Biochemist: The target is bacterial holo-[acyl-carrier-protein] synthase: MILGLGLDVAEIPRIRDSLARFGERFIRRVLTEAEAAGMPANDPASYVAARFAAKEAAAKALGTGFAQGVTQTSIEVVNLPSGAPQLRLHGKALEIASAMGVEKMHISLTHGRDIAAATVILEGAA

The starting binder is this nanobody, numbered sequentially: QVQLVESGGGLVQAEGSLRLSCLVSGDIFSSSLVGWYRQAPGKQREFVARIVNEDNTIYADSVRGRFTISKDNSKKTLYLQMGSLQPEDTAVYYCRLLLHDSYWGQGTQVTVSS

The two are predicted to dock like this:
Amino acid sequence: MILGLGLDVAEIPRIRDSLARFGERFIRRVLTEAEAAGMPANDPASYVAARFAAKEAAAKALGTGFAQGVTQTSIEVVNLPSGAPQLRLHGKALEIASAMGVEKMHISLTHGRDIAAATVILEGAA
Amino acid sequence: QVQLVESGGGLVQAEGSLRLSCLVSGDIFSSSLVGWYRQAPGKQREFVARIVNEDNTIYADSVRGRFTISKDNSKKTLYLQMGSLQPEDTAVYYCRLLLHDSYWGQGTQVTVSS
Repeated sequence: MILGLGLDVAEIPRIRDSLARFGERFIRRVLTEAEAAGMPANDPASYVAARFAAKEAAAKALGTGFAQGVTQTSIEVVNLPSGAPQLRLHGKALEIASAMGVEKMHISLTHGRDIAAATVILEGAA
Repeated sequence: QVQLVESGGGLVQAEGSLRLSCLVSGDIFSSSLVGWYRQAPGKQREFVARIVNEDNTIYADSVRGRFTISKDNSKKTLYLQMGSLQPEDTAVYYCRLLLHDSYWGQGTQVTVSS
């Protein structure tokens, strides 16, 4: 059963501008320590934009946005060895998913020249 | 390679008590949603309980008030304390990690005699 659905688009140039203007402060707000450690040296804006979109999409799927104690670092994107993205939830985001009856999470990421997009589906029992 | 190993099952008399344990290998235990499921003969596997932390537990209606789920992050162990057991609680009990790939234990048999 689908319990939630979220979609978000992030503009890569705006992410690049935020990285240039705010640097580490912006990174700490958006990325977990593990995600920050995984930032590529070459063209970090696409990497951050994809995760920004993923976190927005997940927050929409949870039905909270970034409220009720859910922050951007409550939602983490991990790449499996295959390269496929996977979501990890922490803190209040994990508690909300439990209360909703979420059993599985699905994520898809894509990007073009100027945008990154993410979709999240939260699935409960059949 | 995540492995879940259940223990503590067995034969118990009605109204008795039993404590199940599930040892989880791997570093994802403390950040995972974890729970118990059971499957009685001829029935579908059903939800029993899940836990995020000691303030956030959810129980199936059929076990609420009789069963208590808990976990110990330092020991990477999930527990199910079962009290006031009835013959209808007879099942194979499975621990599970949720939200990721389906990680299930092999199960432990609980048999409640009348």

Structural biologist: Every structure and every effect on binding here comes from computation, not experiment.

Biochemist: Before I order Ser31Thr/Asn53Thr, is it predicted to hurt binding?

Structural biologist: Yes, predicted binding suffers. In CDR2, Asn53 hydrogen-bonds to the target's Glu95, which the shorter threonine only grazes. CDR1 position 31 stays marginal with either residue. The binder's His100 gains a hydrogen bond to target Arg88, but I suspect the loss at Glu95 outweighs it.

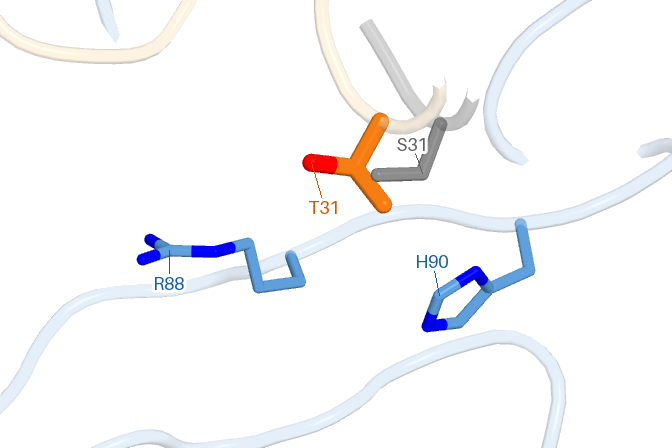
Ser31Thr near target Arg88 and His90, with the old side chain gray, the new one orange and target residues blue. Throughout, dashed lines are the polar contacts of just the one model drawn; the text goes by what most predictions agree on, which may be fewer bonds.

Biochemist: Is Ile58Leu worth synthesizing for tighter binding?

Structural biologist: No, it is predicted to bind far worse. Ile58 in CDR2 brushes Ser98 and Ala99 on the target's helix, while leucine makes no lasting contact. So small a loss hardly explains the drop.

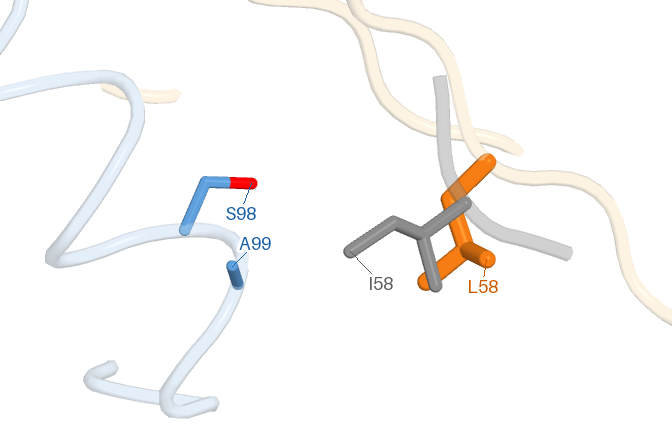
Ile58Leu beside target Ser98 and Ala99.

Biochemist: Classify binding with Leu99Phe: increased, decreased or unchanged?

Structural biologist: Sharply decreased, in the prediction. Leu99 in CDR3 nestles against the target's Val102, Glu103 and Met105, with a backbone-to-backbone hydrogen bond to Glu103. Phenylalanine keeps all that and reaches target Leu94 too. The contacts don't account for the loss, though a rigid ring may fit poorly here.

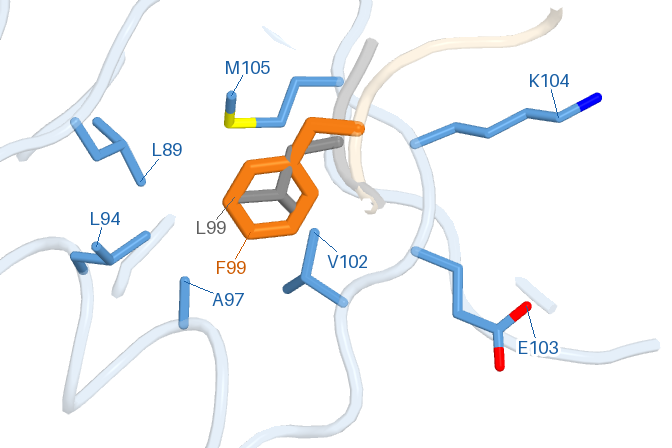
Leu99Phe among target Leu94, Val102, Glu103 and Met105.

Biochemist: Your verdict on Leu99Tyr: tighter, looser or the same?

Structural biologist: Much looser, as modelled. The nanobody cannot be placed reliably, so I have no new contacts to describe. Tyrosine presumably shares phenylalanine's shape problem and brings a hydroxyl to a largely greasy patch.

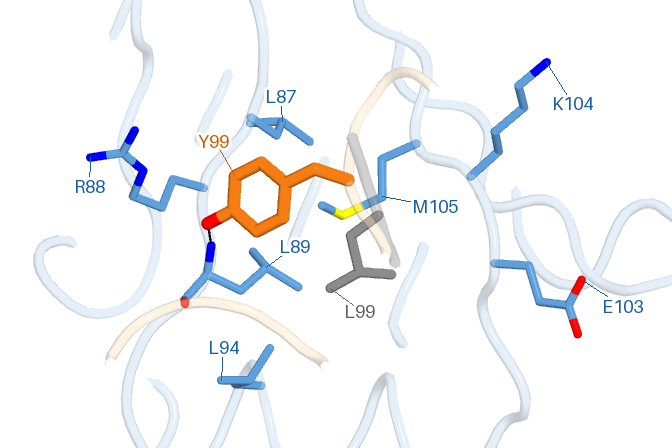
Leu99Tyr near target Leu94, Glu103 and Met105.

Biochemist: What does Arg96Gly/Leu99Asn do to binding?

Structural biologist: Negative, and strongly so in the prediction. No trustworthy complex emerges. Glycine cannot make the salt bridge from CDR3's Arg96 to target Glu103, and asparagine puts a polar amide where leucine meets hydrophobic side chains. Either could be responsible.

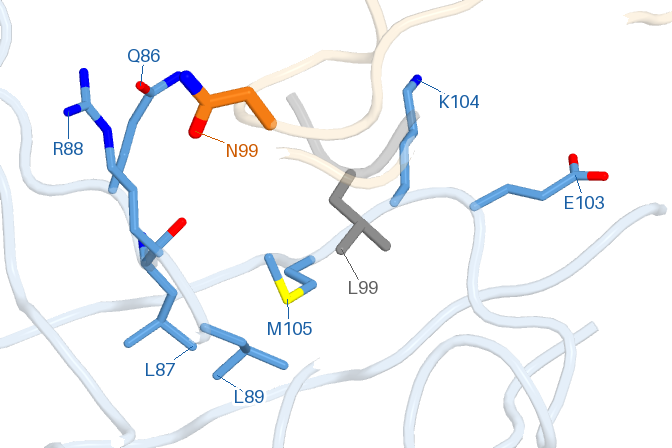
Leu99Asn near target Leu89, Glu103 and Met105.

Biochemist: If Ile28Glu/Val52His goes on the order sheet, should I expect binding to suffer?

Structural biologist: Yes, the predicted loss is large, and the binding geometry becomes uncertain. Ile28 in CDR1 only skims target Arg88, whereas Val52 in CDR2 rests against the helix at target Leu94 and Glu95. A bulkier histidine might crowd that spot, but I cannot separate the substitutions.

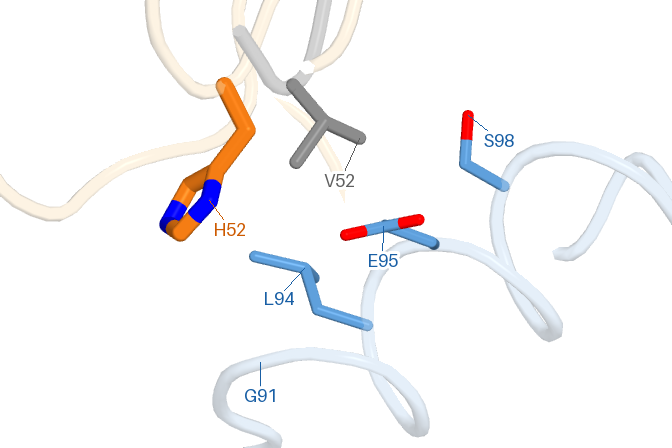
Val52His beside target Leu94, Glu95 and Ser98.

Biochemist: Would Leu99Arg be worth making?

Structural biologist: No, expect much weaker binding, with no dependable placement. Target Glu103 might look like a partner for arginine, but Leu99 hydrogen-bonds to its backbone, and the binder's Arg96 already pairs with its charge. A long, charged side chain probably suits neighboring target Val102 and Met105 badly.

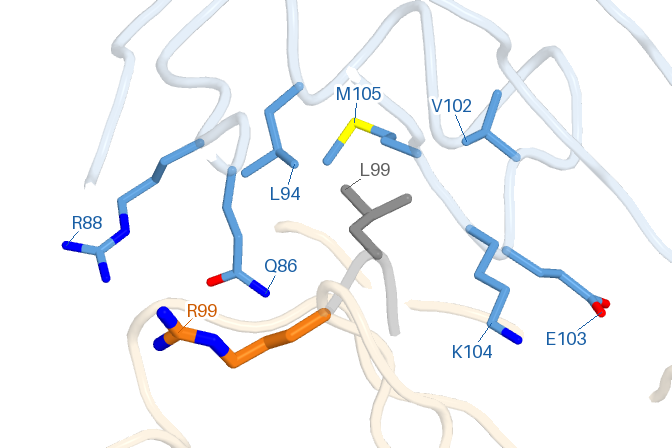
Leu99Arg near target Val102, Glu103 and Met105.

Biochemist: How would you classify Arg50Leu/His100Phe?

Structural biologist: Predicted binding is greatly decreased, and the model settles on no clear arrangement. Arg50 in CDR2 hydrogen-bonds to the side chain and backbone of target Ser98, and His100 in CDR3 to target Gln86. Neither hydrophobic replacement can supply those bonds, which plausibly explains it.

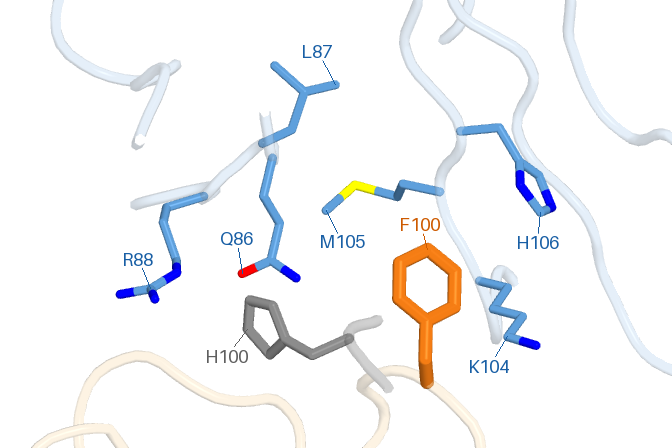
His100Phe, laid onto the earlier design's pose, near target Gln86, Arg88 and Met105.

Biochemist: Tighter, looser or the same with Ser31Arg/Ser102Asp?

Structural biologist: Tighter, by prediction, so this becomes the parent sequence. The binder's Ser102 in CDR3 has no stable partner, but aspartate forms a salt bridge with Lys104 on a target strand. Ser31 lightly touches target Leu89, His90 and Leu94, and arginine only Leu94. The charge pair is the likelier contributor, although neither substitution appears alone.

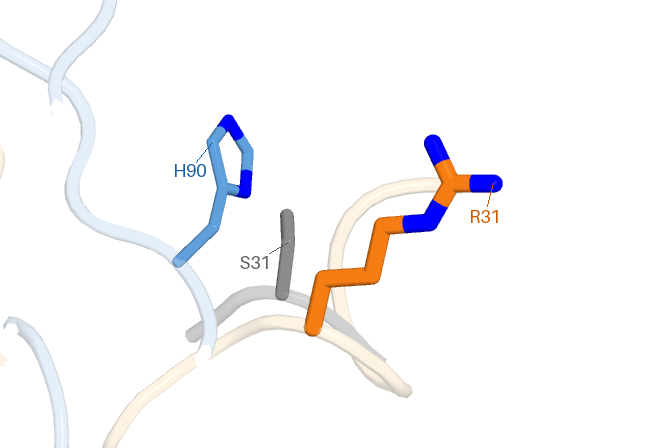
Ser31Arg near target His90.

Biochemist: The effect of Val52Pro/Leu99Glu on that parent?

Structural biologist: Negative, with a steep predicted fall and no credible docking. Proline could distort CDR2 where Val52 meets the target helix. Glutamate trades Leu99's hydrophobic contacts for a negative charge near target Glu103. Both are reasonable suspects.

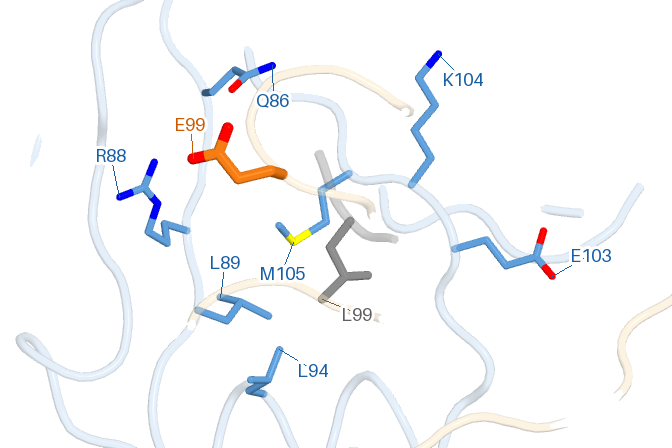
Leu99Glu, laid onto the earlier design's pose, near target Leu94, Glu103 and Met105.

Biochemist: Before I order His100Asn, does it hurt binding?

Structural biologist: No, it is predicted to help, and it joins the parent sequence. In the preceding parent, His100 leans against target Arg88. Asparagine keeps that contact and adds a hydrogen bond to the backbone of target Leu89, so its compact amide seems well matched to this strand. The binder's Leu99 also gains contact with target Leu94. The improvement comes even though Asp102 loses its salt bridge and Arg31 now lies against the like-charged target Arg88.

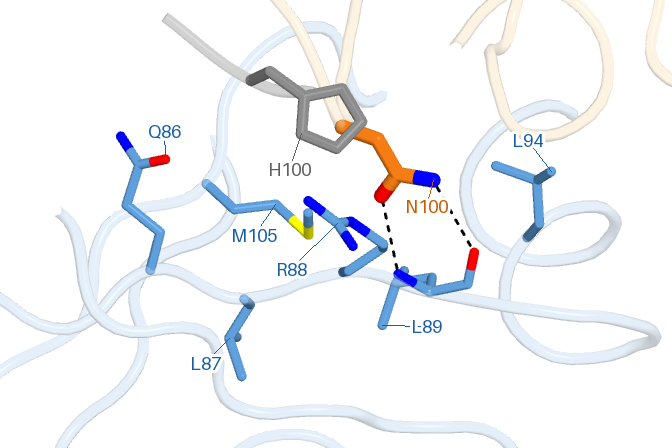
His100Asn beside target Arg88 and Leu89.

Biochemist: Is Arg31Thr/Leu33Ile worth synthesizing?

Structural biologist: No, modelled binding is far worse. Thr31 contacts target His90 instead of Arg88, removing the like-charge pairing, and Asn100 gains a hydrogen bond to that arginine. In CDR1, Ile33 meets target Ser98 just as leucine does. However, framework Tyr37 loses its hydrogen bond to target Glu103, and Leu99 slips away from target Leu94 and Ala97. That suggests a shifted fit, which either substitution might cause.

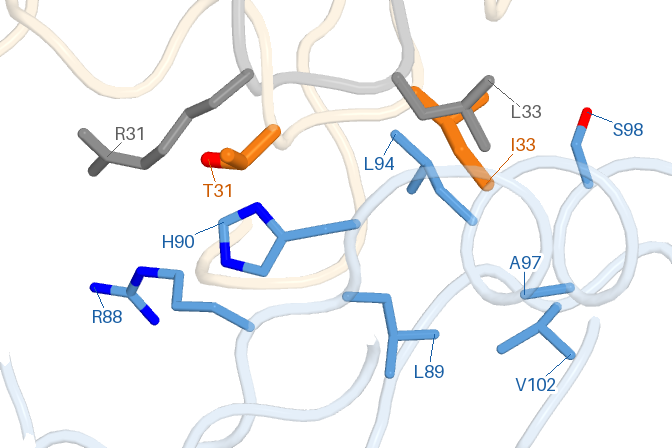
Arg31Thr/Leu33Ile near target Arg88, His90 and Ser98.

Biochemist: Classify Leu98Val for me: increased, decreased or unchanged?

Structural biologist: Essentially unchanged in the prediction, and the parent keeps leucine. Either side chain at this CDR3 position sits against target Glu103, so a smaller hydrophobic group appears sufficient. Leu99 again loses target Leu94 and Ala97, suggesting those contacts alone are not decisive.

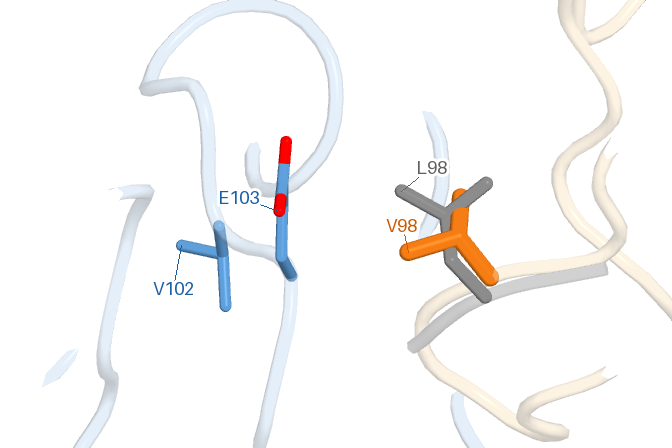
Leu98Val beside target Val102 and Glu103.

Biochemist: What is the verdict on Leu33Lys?

Structural biologist: Far looser, computationally. Lysine keeps leucine's contact with target Ser98 and extends to Leu94, but CDR2 rearranges. Val52 leaves target Leu94, while Asn53 and Asn56 both let go of target Glu95. Val52 and Ile58 now lie against target Ala99, and Arg50 against Gly101. I infer that the long, charged side chain displaces CDR2 along the helix, and the new contacts don't compensate.

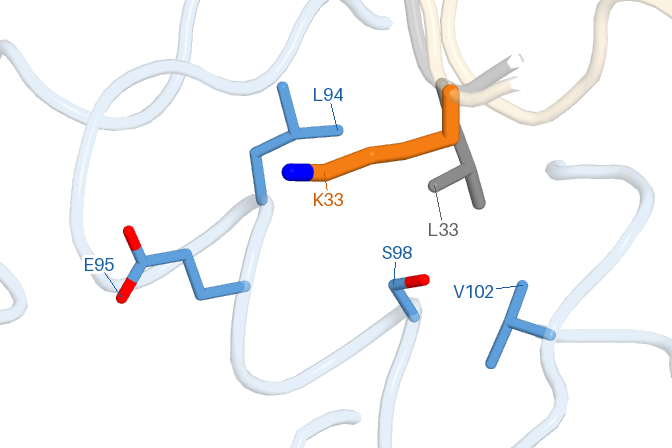
Leu33Lys near target Leu94, Glu95 and Ser98.

Biochemist: A verdict on Arg50Met/Asn56Glu?

Structural biologist: Negative: predicted binding drops heavily, and the complex is poorly defined. Methionine cannot reproduce Arg50's hydrogen bonds to target Ser98. Asn56 in CDR2 lies against target Glu95, so glutamate there may also be repelled.

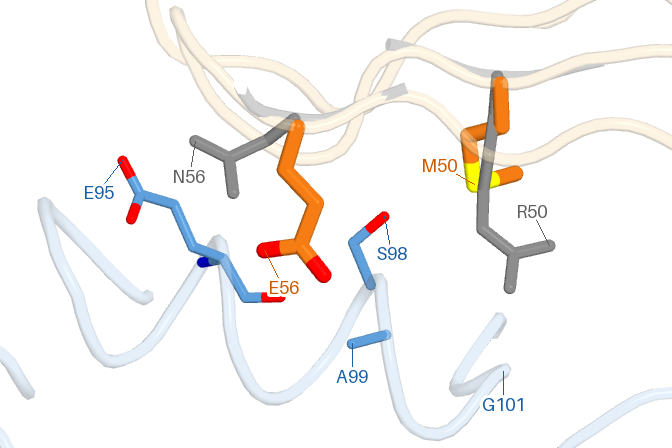
Arg50Met/Asn56Glu, laid onto the earlier design's pose, near target Glu95 and Ser98.

Biochemist: Would ordering Arg50Lys/Asn100Gln cost me binding?

Structural biologist: Yes, a great deal, according to the prediction, which finds no convincing orientation. Lysine keeps the charge but lacks the forked guanidinium with which Arg50 can engage target Ser98. Glutamine keeps the amide but may overshoot the backbone of target Leu89. Geometry seems to matter at one or both positions.

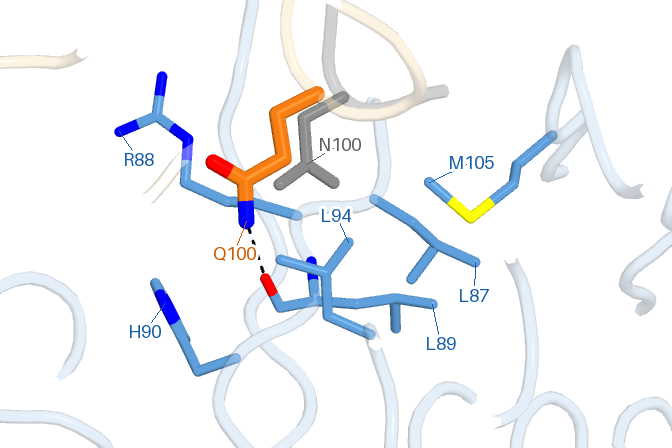
Asn100Gln near target Arg88 and Leu89.

Biochemist: Does Val52Ala/Leu99Asp merit synthesis?

Structural biologist: No, it is expected to bind far worse, and its placement is unreliable. Alanine offers less surface than Val52 to the target helix. Aspartate puts a short, charged group where leucine touches target Leu94, Ala97, Val102 and Met105. Both probably weaken hydrophobic packing.

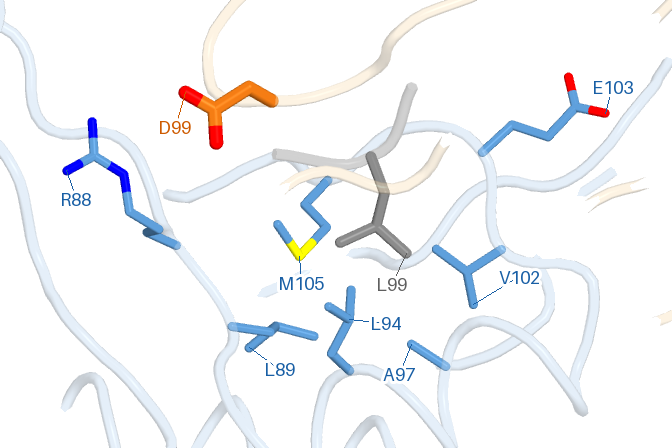
Leu99Asp, laid onto the earlier design's pose, among target Leu94, Ala97, Val102 and Met105.

Biochemist: Increased, decreased or unchanged for Asn56Thr/Arg96His?

Structural biologist: Greatly decreased in the model, with no well-supported complex. Threonine reshapes Asn56's contact with target Glu95. Histidine, shorter than arginine and mostly neutral, is unlikely to sustain the salt bridge to target Glu103. I suspect the latter more, but this step cannot separate them.

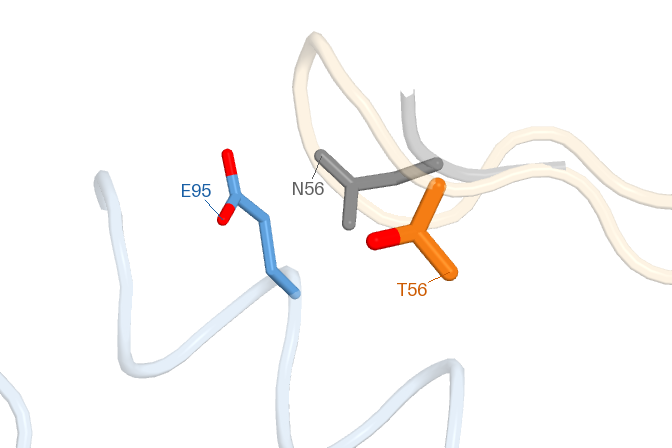
Asn56Thr, laid onto the earlier design's pose, beside target Glu95.

Biochemist: Which design comes out best overall?

Structural biologist: The one carrying Ser31Arg/His100Asn/Ser102Asp, with a confidently modelled interface and far better predicted binding than the starting nanobody: QVQLVESGGGLVQAEGSLRLSCLVSGDIFSRSLVGWYRQAPGKQREFVARIVNEDNTIYADSVRGRFTISKDNSKKTLYLQMGSLQPEDTAVYYCRLLLNDDYWGQGTQVTVSS

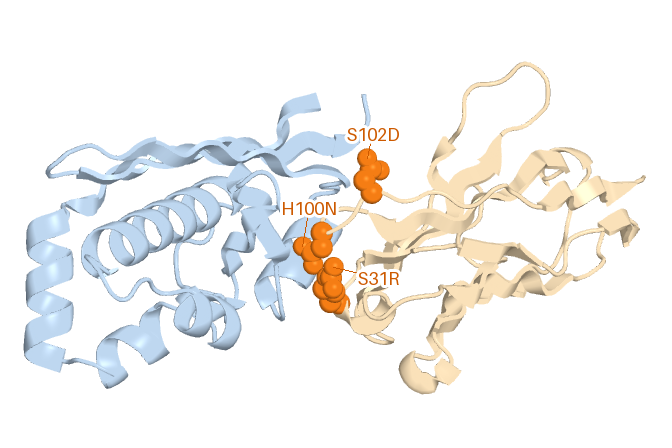
The whole final complex, with the target pale blue, the binder pale orange and side chains that differ from the start as orange spheres.

Biochemist: So what does this target want from a binder?

Structural biologist: The predictions favor a grip on both its helix and the neighboring strands. Binder position 99 wants leucine, lying among target Leu94, Ala97, Val102 and Met105 while its backbone bonds to Glu103. That glutamate also takes a salt bridge from the binder's Arg96 and a hydrogen bond from Tyr37. At binder position 100, asparagine is favored over histidine and reaches the backbone of target Leu89.

Along the helix, the favored designs keep Arg50 hydrogen-bonded to target Ser98 with Leu33 alongside, a compact Val52 against target Leu94, and neutral amides, Asn53 and Asn56, at target Glu95. The evidence for most of these comes from paired substitutions, so their individual importance is less certain. Arg31 and Asp102 help as a pair, although the aspartate's salt bridge does not persist. Binder position 98 tolerates leucine or valine.

Biochemist: And what should I avoid?

Structural biologist: The predictions argue against aromatic rings or arginine at binder position 99, and probably other polar or charged side chains there too. They also disfavor lysine at 33, leucine at 58, and every variant that replaces Arg50 or Arg96. Extra contacts or a conservative-looking substitution are no assurance of a better fit on this surface.